A tryptophan, offering its broad indole ring from a beta strand, is the most distinctive residue of the site examined here. It belongs to a PUA domain-containing protein from Thermoprotei, and the binder is a nanobody. All structures and effects on binding described here come from computer prediction, not from laboratory experiment.

Target sequence: MQIKREKPSKFELIQLKSVIAYQFGKEAVESIFKSNNSIEVSRYSTGRIRTVYINGEEALYFNPKIGLFSLSMYGASLIFPSIPKETKRIAVITEVFENYTKKTLLAPAVAWSTNDIRDGDEVFIVNENGELLALGKALLCHEEIKKIKRGKVALIKRKR

Starting nanobody: EVQLVESGGGLVQAGGSLRLSCAASGSISDANPLGWYRQAPGKQRVVVASILINGNLYYSNSVKGRFTISRDNAKNTVYLQMNSLKPEDTAVYYCWLGYGPPNNYWGQGTQVTVSS

Backbone model:
């Protein structure tokens, strides 16, 4: 039952910062939790956090099955400029991706990936120069991405 | 850190050929992907030819059948053979080698000018 947005408790705020730091690094925490940002949450009927709102906009979605967040495109825009270039990125060939309509990113479209990617990770889909294009969920780790000639590399969750 | 030096550019008449070389200061055996990009005046830098992370070759539609990318790991060099050159191929050509961020490197570029 989604009722309303409210401020997170002090303990919930610590939990949010910890999970976000684990997933995306300390720089993401700094970007989200700037002193001038308004932070609110909505909850599942169980009382667990469901959605994190930054300045009134949906930014992060909690998945209780895995205990981690996924991002909206707005949430990504807040953190992506601040996180290191070696973090959670799959690069695509721009010419191929511009007309891409599929929900899955296939091996022939992949230019490079960062070595930190594991199966199931929230990933940033970028152009060859590292500029953000989309959000995805990795289906393969970095070492598998390096070897696969054909097949699915990631789910494309949201495009700009 | 790996340094990249492109060579082989210059002025050529339409229909001519050039071979670009990209000499790396270190081993390219672990560079995946690698390739050639170009930037025409006032335009974005775009991929021309690449050996992708999985070893597959990619060519942009504008150069298929005319350009060939290759690598010589023993010489730590990447090549771009450019045949049947057109005025539209006029650009600065950049070599790019990927060892994985932050270890992706660009060359300084070499000018290719194709006169009509």
């Amino acid at each position: 039952m989604q009722i309303k947005r409210e401020k997170p408790s002090k303990f919930e705020l610590i939990q949010l910062k910890s999970v976000i730091a684990y997933q995306f690094g300390k720089e993401a925490v700094e970007s989200i939790f700037k002193s001038n940002n308004s932070i609110e949450v909505s909850r599942y009927s169980t009382g667990r956090i469901r959605t994190v709102y930054i300045n009134g906009e949906e930014a992060l979605y909690f998945n209780p099955k895995i205990g981690l967040f996924s991002l909206s495109m707005y949430g990504a825009s807040l953190i992506f400029p601040s996180i290191p270039k070696e973090t959670k990125r799959i690069a695509v060939i721009t010419e191929v991706f511009e007309n891409y309509t599929k929900k899955t990113l296939l091996a022939p479209a992949v230019a490079w990936s960062t070595n930190d990617i594991r199966d199931g990770d929230e990933v940033f889909i970028v152009n060859e120069n590292g500029e953000l294009l989309a959000l995805g969920k990795a289906l393969l780790c970095h070492e598998e991405i390096k070897k696969i000639k054909r097949g699915k590399v990631a789910l494309i969750k949201r495009k700009r | 850190e790996v340094q990249l030096v492109e060579s082989g550019g210059g002025l050529v008449q339409a229909g001519g050929s050039l071979r670009l070389s990209c000499a790396a200061s270190g081993s390219i055996s672990d560079a995946n992907p690698l390739g050639w990009y170009r930037q025409a005046p006032g335009k974005q830098r775009v991929v021309v030819a690449s050996i992708l992370i999985n070893g597959n070759l990619y060519y942009s539609n504008s150069v298929k059948g005319r350009f060939t990318i290759s690598r010589d790991n023993a010489k730590n060099t990447v090549y771009l053979q450019m045949n049947s050159l057109k005025p539209e191929d006029t650009a600065v050509y950049y070599c790019w080698l990927g060892y994985g961020p932050p270890n992706n490197y660009w060359g300084q570029g070499t000018q290719v000018t194709v006169s009509s």

Residues are numbered sequentially along each chain, not by an antibody scheme. In the starting design, the target's tryptophan, W112, is surrounded by the binder's P33 from CDR1, I53 from CDR2, and W96 and P101 from CDR3. Elsewhere in CDR2, L52 and Y58 lie against the target's I93, and N54 hydrogen-bonds with the target loop bearing I148 and K149. Each trial mutates the working design, the best one found up to that point.

## Trial 1: P33S and N54Q

Versus the working design, the variant with P33S and N54Q is predicted to bind about equally well. In CDR1, serine gives up proline's contact with the target's W112 but hydrogen-bonds to the backbone of A111. In CDR2, the longer glutamine keeps a bond to the target's I148 backbone, reaches that of I145 and rests against A107, while the bond to K149 disappears. Gains and losses may simply cancel, and neither mutation is kept.

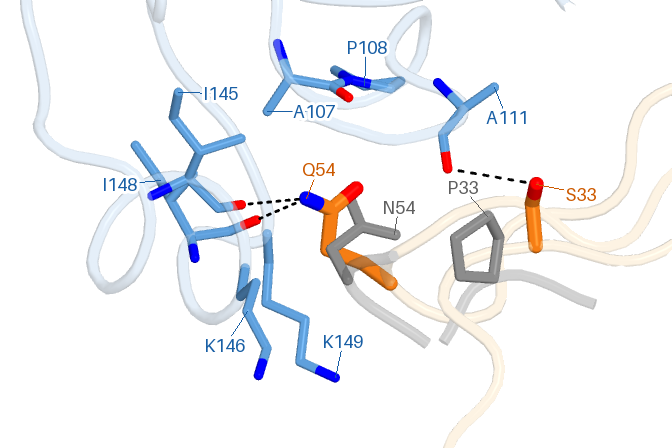
N54Q and P33S near the target's A111, I145, I148 and K149, with old side chains in gray, new ones in orange and target residues in blue. Dashes in these pictures mark polar contacts in a single prediction; the discussion ignores those that don't recur across predictions.

## Trial 2: I53L and Y58K

When I53L and Y58K are introduced into CDR2, predicted binding is weakened. The original I53 lies against the target's A111, W112 and K146, while Y58 covers I93 and V96 and hydrogen-bonds to E95. The variant cannot be placed reliably, so its contacts are unknown. Lysine could in principle pair with E95, but it is probably a poor substitute for a flat ring on a nonpolar patch. The leucine may also contribute, and both are dropped.

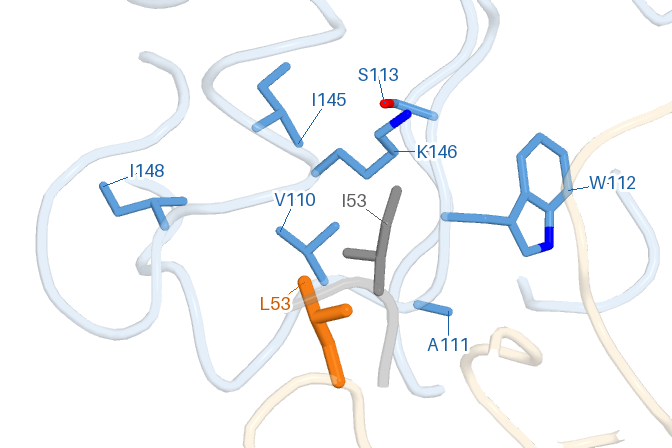
I53L beside the target's A111, W112 and K146.

## Trial 3: N54Y and G55I

The variant carrying N54Y and G55I is modelled as binding less tightly than the working design. The binder's N54 bonds to the target's I148 backbone, and G55 only grazes K149. No dependable arrangement emerges for the variant. Putting two bulky residues here may crowd the target loop or distort CDR2, since glycine permits backbone angles that isoleucine resists. The pair is discarded.

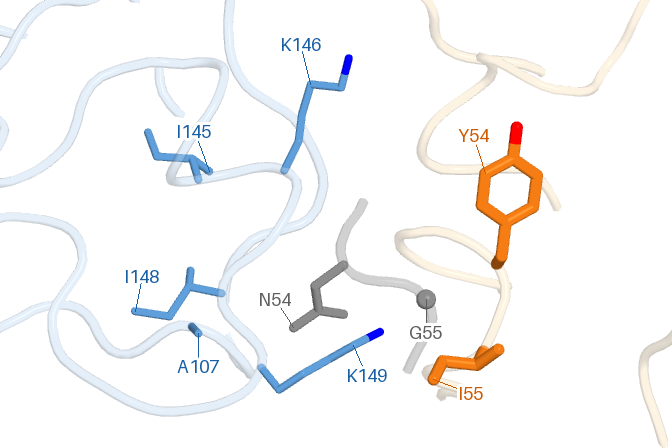
N54Y and G55I, laid onto the earlier design's pose, near the target's I145, I148 and K149.

## Trial 4: Y99K

In comparison to the working design, the binder carrying Y99K shows a predicted gain in affinity. Neither tyrosine nor lysine makes a lasting contact from this CDR3 position, and the new interactions appear elsewhere. The binder's P102 meets the target's K85, the framework residue Y37 hydrogen-bonds to E128, and N104 bonds to the E128 backbone. The effect seems indirect: CDR3 may settle differently, and a positive charge may suit a region containing the target's E86 and E128. Y99K enters the working design.

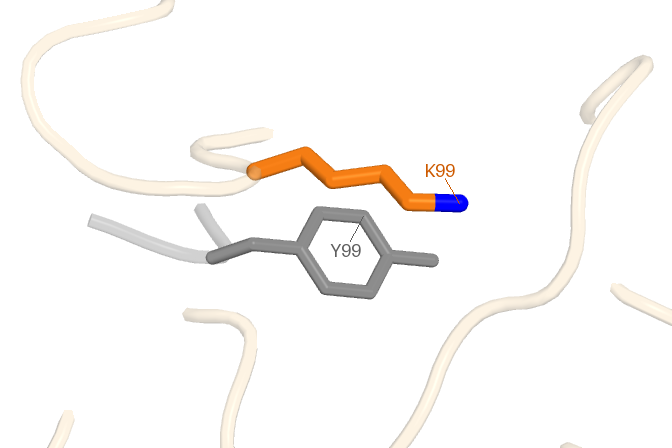
Y99K, with no target residue close enough to be drawn.

## Trial 5: W96I and P102K

W96I with P102K gives a worse predicted binder. In CDR3, W96 leans on the target's W112, and the smaller isoleucine loses that contact. P102 touches the target's K85, E86 and W112, whereas lysine forms only a salt bridge with E86. An exposed ion pair competes with water and may not repay the loss of ring packing around W112. The two effects cannot be separated, and neither mutation is retained.

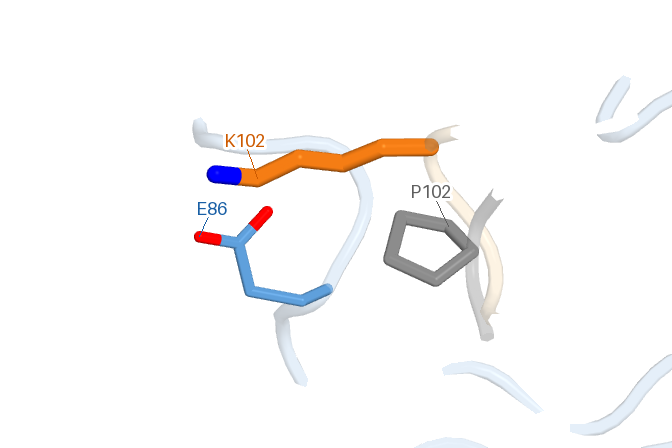
P102K and the target's E86, with the old binder laid onto the new pose.

## Trial 6: L52F and N104E

I'd call L52F with N104E, as modelled, a loser by a wide margin. In CDR2, L52 rests on the target's I93, and in CDR3, N104 hydrogen-bonds to the backbone of E128. The prediction finds no convincing placement for the variant. Phenylalanine may be too large for the leucine's space, while glutamate cannot donate a hydrogen bond as asparagine does and brings negative charge toward E128. Either could be responsible, and both are rejected.

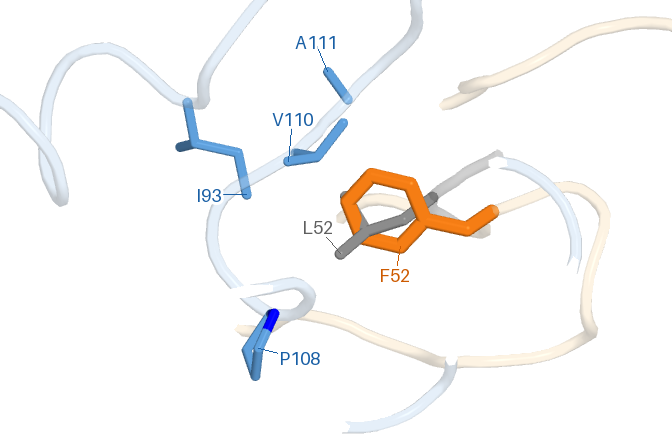
L52F, laid onto the earlier design's pose, near the target's I93, P108, V110 and A111.

## Trial 7: G55D and N104Y

Versus the working design, the variant with G55D and N104Y is expected to bind about as well. Aspartate, like the glycine it replaces, only brushes the target's K149 and forms no salt bridge. Tyrosine exchanges the bond to the target's E128 backbone for contact with W112, while the binder's W96 comes away from that same ring. One aromatic partner appears to replace another, and the working design is unchanged.

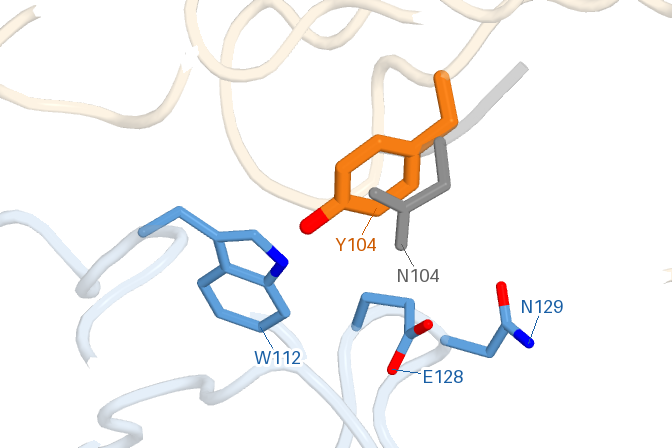
N104Y among the target's W112, E128 and N129.

## Trial 8: L52Y

When L52Y alone is introduced, predicted binding is greatly weakened. The leucine that sits against the target's I93 becomes a larger, rigid ring, and the complex no longer has a well-defined arrangement. Together with the phenylalanine variant, this suggests a space that suits a compact aliphatic side chain better than an aromatic one. L52 stays.

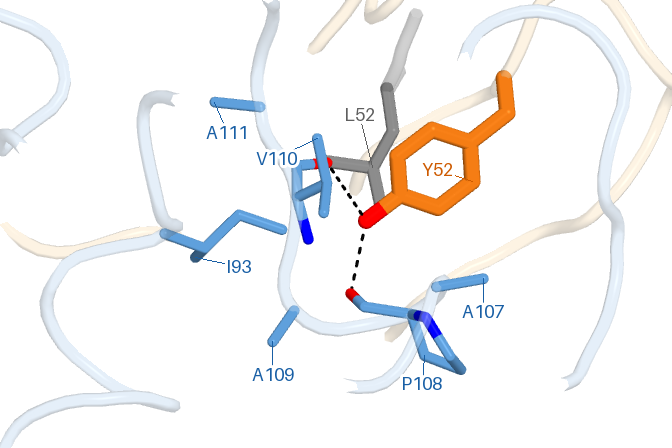
L52Y near the target's I93, P108, V110 and A111.

## Trial 9: N54E

The N54E variant is predicted to bind far less tightly than the working design. Asparagine's amide can donate a hydrogen bond to the target's I148 backbone, but a carboxylate cannot, and no trustworthy complex is obtained. Glutamine, of similar length, was tolerated alongside P33S, so charge is the likelier problem. Despite the target's nearby K146 and K149, the side chain probably faces backbone carbonyl oxygens. The mutation is dropped.

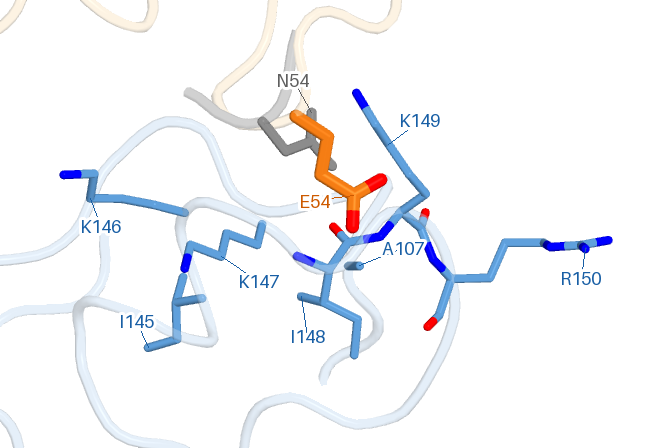
N54E, laid onto the earlier design's pose, beside the target's I145, K146, I148 and K149.

## Trial 10: P102W

In comparison to the working design, the binder carrying P102W shows a computed loss of affinity. Proline fits against the target's K85, E86 and W112, whereas the position of the tryptophan variant is uncertain. The small proline ring also restrains the CDR3 backbone, and both tryptophan here and lysine earlier may sacrifice that shape. P102 remains.

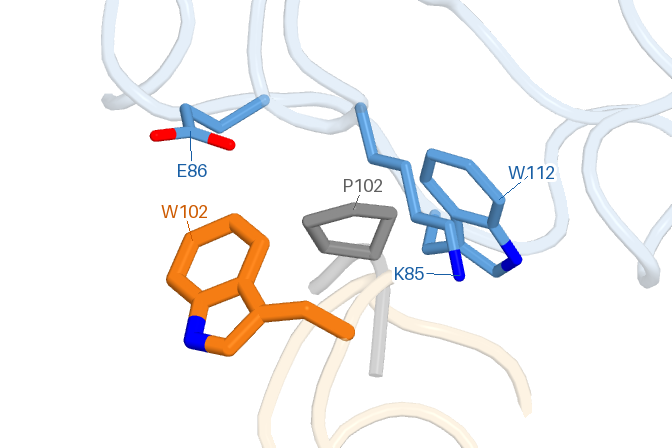
P102W beside the target's K85, E86 and W112.

## Trial 11: Y58N

Y58N makes a much worse binder in the prediction. Tyrosine spreads over the target's I93 and V96, and the asparagine variant finds no clear seat on the target. Asparagine can hydrogen-bond but offers little nonpolar surface, so the ring's coverage is probably what matters, in agreement with the earlier lysine variant. Y58 is preserved.

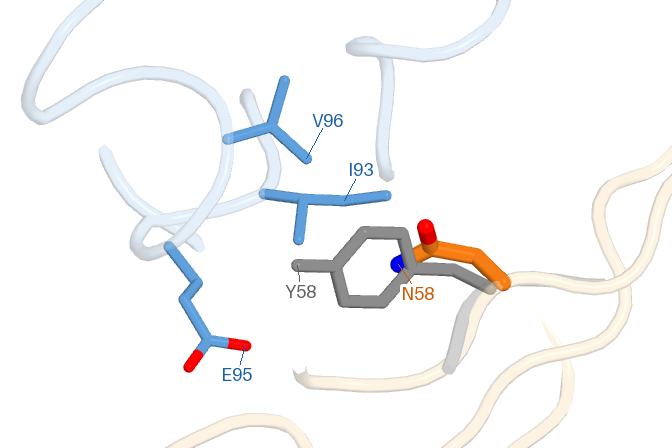
Y58N near the target's I93, E95 and V96.

## Trial 12: N56K

I'd call N56K a loser for predicted binding. In CDR2, N56 hydrogen-bonds to the backbone of the target's K149, while lysine merely lies against that residue. Losing the bond and bringing like charges together could both count against it. New contacts from the binder's P33 to A111 and W96 to E128 do not compensate, and the mutation is set aside.

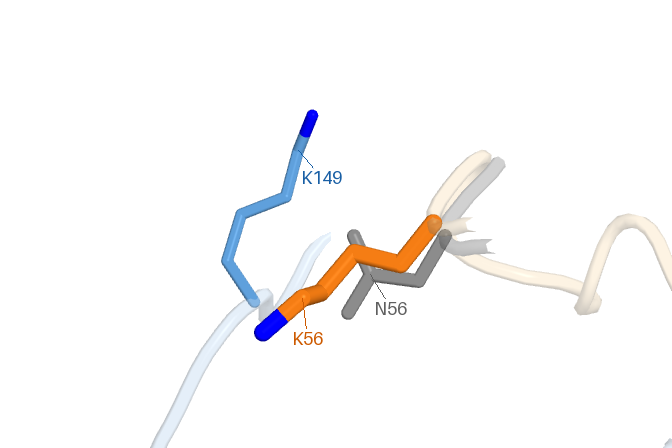
N56K next to the target's K149.

## Trial 13: N32L and I53E

Versus the working design, the variant with N32L and I53E is predicted to bind better. Position 32 in CDR1 has no persistent contact before or after. At position 53, glutamate keeps the main-chain hydrogen bond with the target's A111 and the packing against W112 and K146, and adds a bond to the S113 backbone. Its methylene groups seem to supply a nonpolar stem while its tip serves the strand.

CDR3 changes too: K99 now meets the target's W112 and the S113 backbone, and N103 bonds to E86. Meanwhile the binder's W96 and P101 leave W112, and N56 loses its bond to K149. The contacts point toward the glutamate, but it is not tested alone. Both mutations are carried forward.

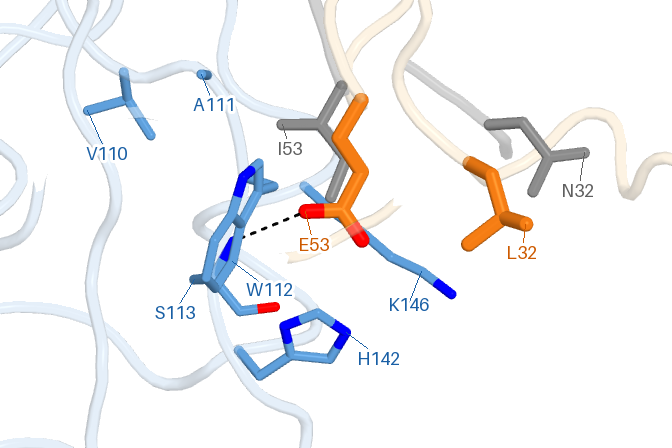
I53E and N32L, with the target's A111, W112, S113, H142 and K146.

## Trial 14: N56I

When N56I is introduced, modelled binding is sharply weakened. At this stage N56 makes only glancing contact with the target's K149, and isoleucine actually packs against it. Yet in CDR3, K99 loses the target's W112 and S113, and N103 loses E86. The local contacts do not explain the size of the loss; a beta-branched residue may disturb CDR2 and shift the whole binder. N56 stays.

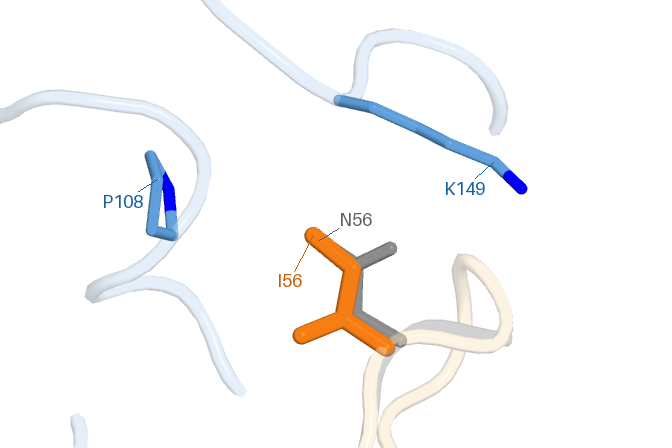
N56I near the target's P108 and K149.

## Trial 15: E53D and Y58G

The variant carrying E53D and Y58G is expected to bind much less tightly than the working design, and its placement is unresolved. Aspartate may be too short to reach the target's S113 as glutamate does, and glycine removes the ring that serves I93, V96 and E95. Since Y58N alone was very damaging, the missing tyrosine could account for the result, leaving aspartate's effect unknown. Neither is adopted.

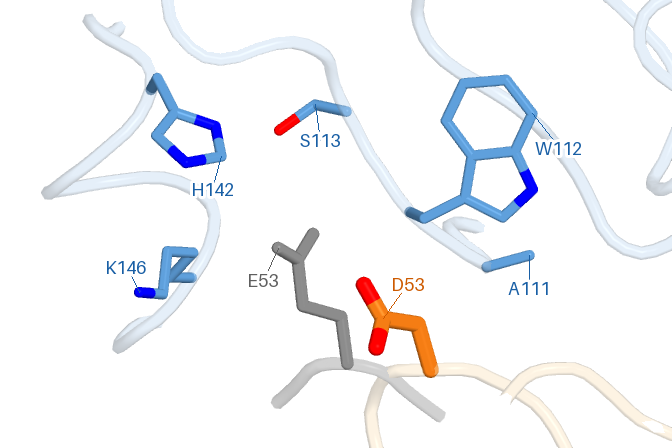
E53D beside the target's A111, W112, S113 and K146.

## Trial 16: N54S and Y105W

In comparison to the working design, the binder carrying N54S and Y105W shows a gain in predicted affinity. Serine gives up the bond to the target's I148 but keeps the main-chain bond to K149. The binder's N56 also regains its bond to the K149 backbone and packs against that residue, perhaps because its smaller neighbor lets CDR2 approach. Position 105 in CDR3 has no stable contact with either ring, though an indirect contribution remains possible. Both mutations join the working design.

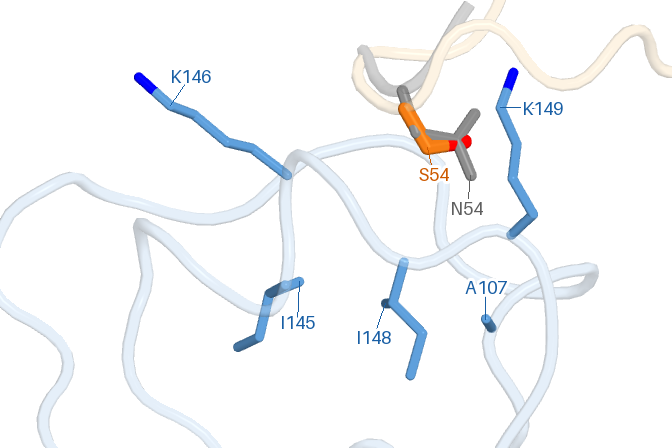
N54S near the target's A107, I145, I148 and K149.

## Trial 17: N56E

N56E yields a worse binder, according to the prediction. Glutamate keeps contact with the target's K149 and forms a salt bridge with it, but loses asparagine's bond to the backbone. Since both charges have now fared worse here, a short neutral amide seems to suit this position better than an ion pair does. The mutation is not kept.

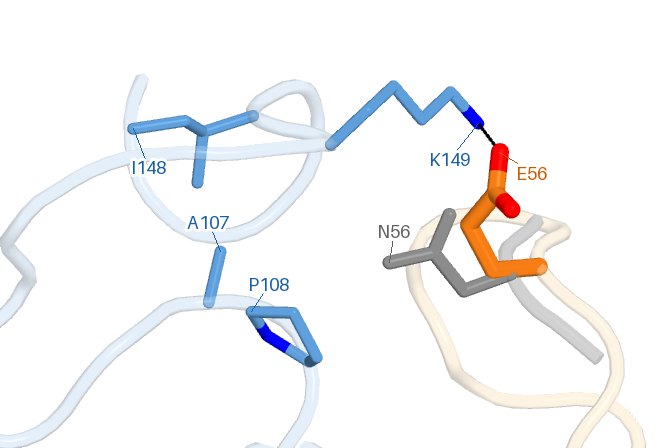
N56E beside the target's I148 and K149.

## Trial 18: G55A and N56S

I'd call G55A with N56S a heavy loser in predicted binding. Alanine remains at the fringe of the target's K149, while serine loses asparagine's hold on it. The binder's K99 again leaves W112 and S113, although W96 returns to W112. Serine may be too short, and alanine may strain the CDR2 turn, though aspartate was tolerated at position 55 alongside N104Y. Both are discarded.

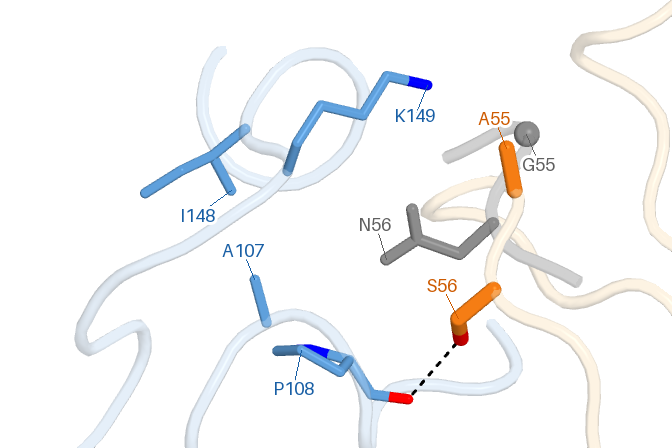
N56S and G55A near the target's P108, I148 and K149.

## What the target wants

The best design overall comes from trial 16 and carries N32L, I53E, N54S, Y99K and Y105W. It is predicted to bind far better than the starting nanobody, with moderate confidence in the modelled interface.

Final nanobody: EVQLVESGGGLVQAGGSLRLSCAASGSISDALPLGWYRQAPGKQRVVVASILESGNLYYSNSVKGRFTISRDNAKNTVYLQMNSLKPEDTAVYYCWLGKGPPNNWWGQGTQVTVSS

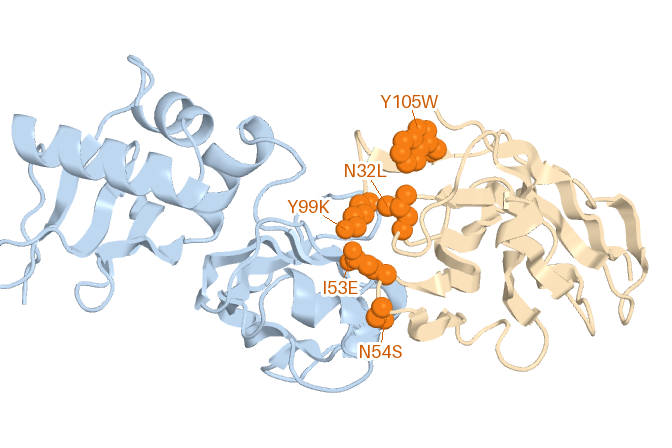
The whole final complex, with the target in pale blue, the binder in pale orange and side chains that differ from the start as orange spheres.

The predictions favor an interface carried largely by CDR2. They support a compact leucine at position 52 against the target's I93 and A111, and a tyrosine at 58 covering I93 and V96 while bonding to E95. Glutamate suits position 53, where it lies along W112 and reaches the S113 backbone. Facing the target's K149 loop, they favor a small neutral polar residue at 54 and asparagine at 56, with glycine retained between them. The serine at 54 and glutamate at 53 each arrived with a partner mutation, so their individual contributions remain inferences.

Around the target's W112, the favored design has proline at 33 and lysine at 99. Further along CDR3, P101, P102 and N103 meet the target's N129, K85 and E86, respectively. The predictions argue against aromatic rings at 52, glutamate at 54, and replacing N56, Y58 or P102 with any of the residues tried. They also caution against giving up close packing or a backbone hydrogen bond for a salt bridge at this site.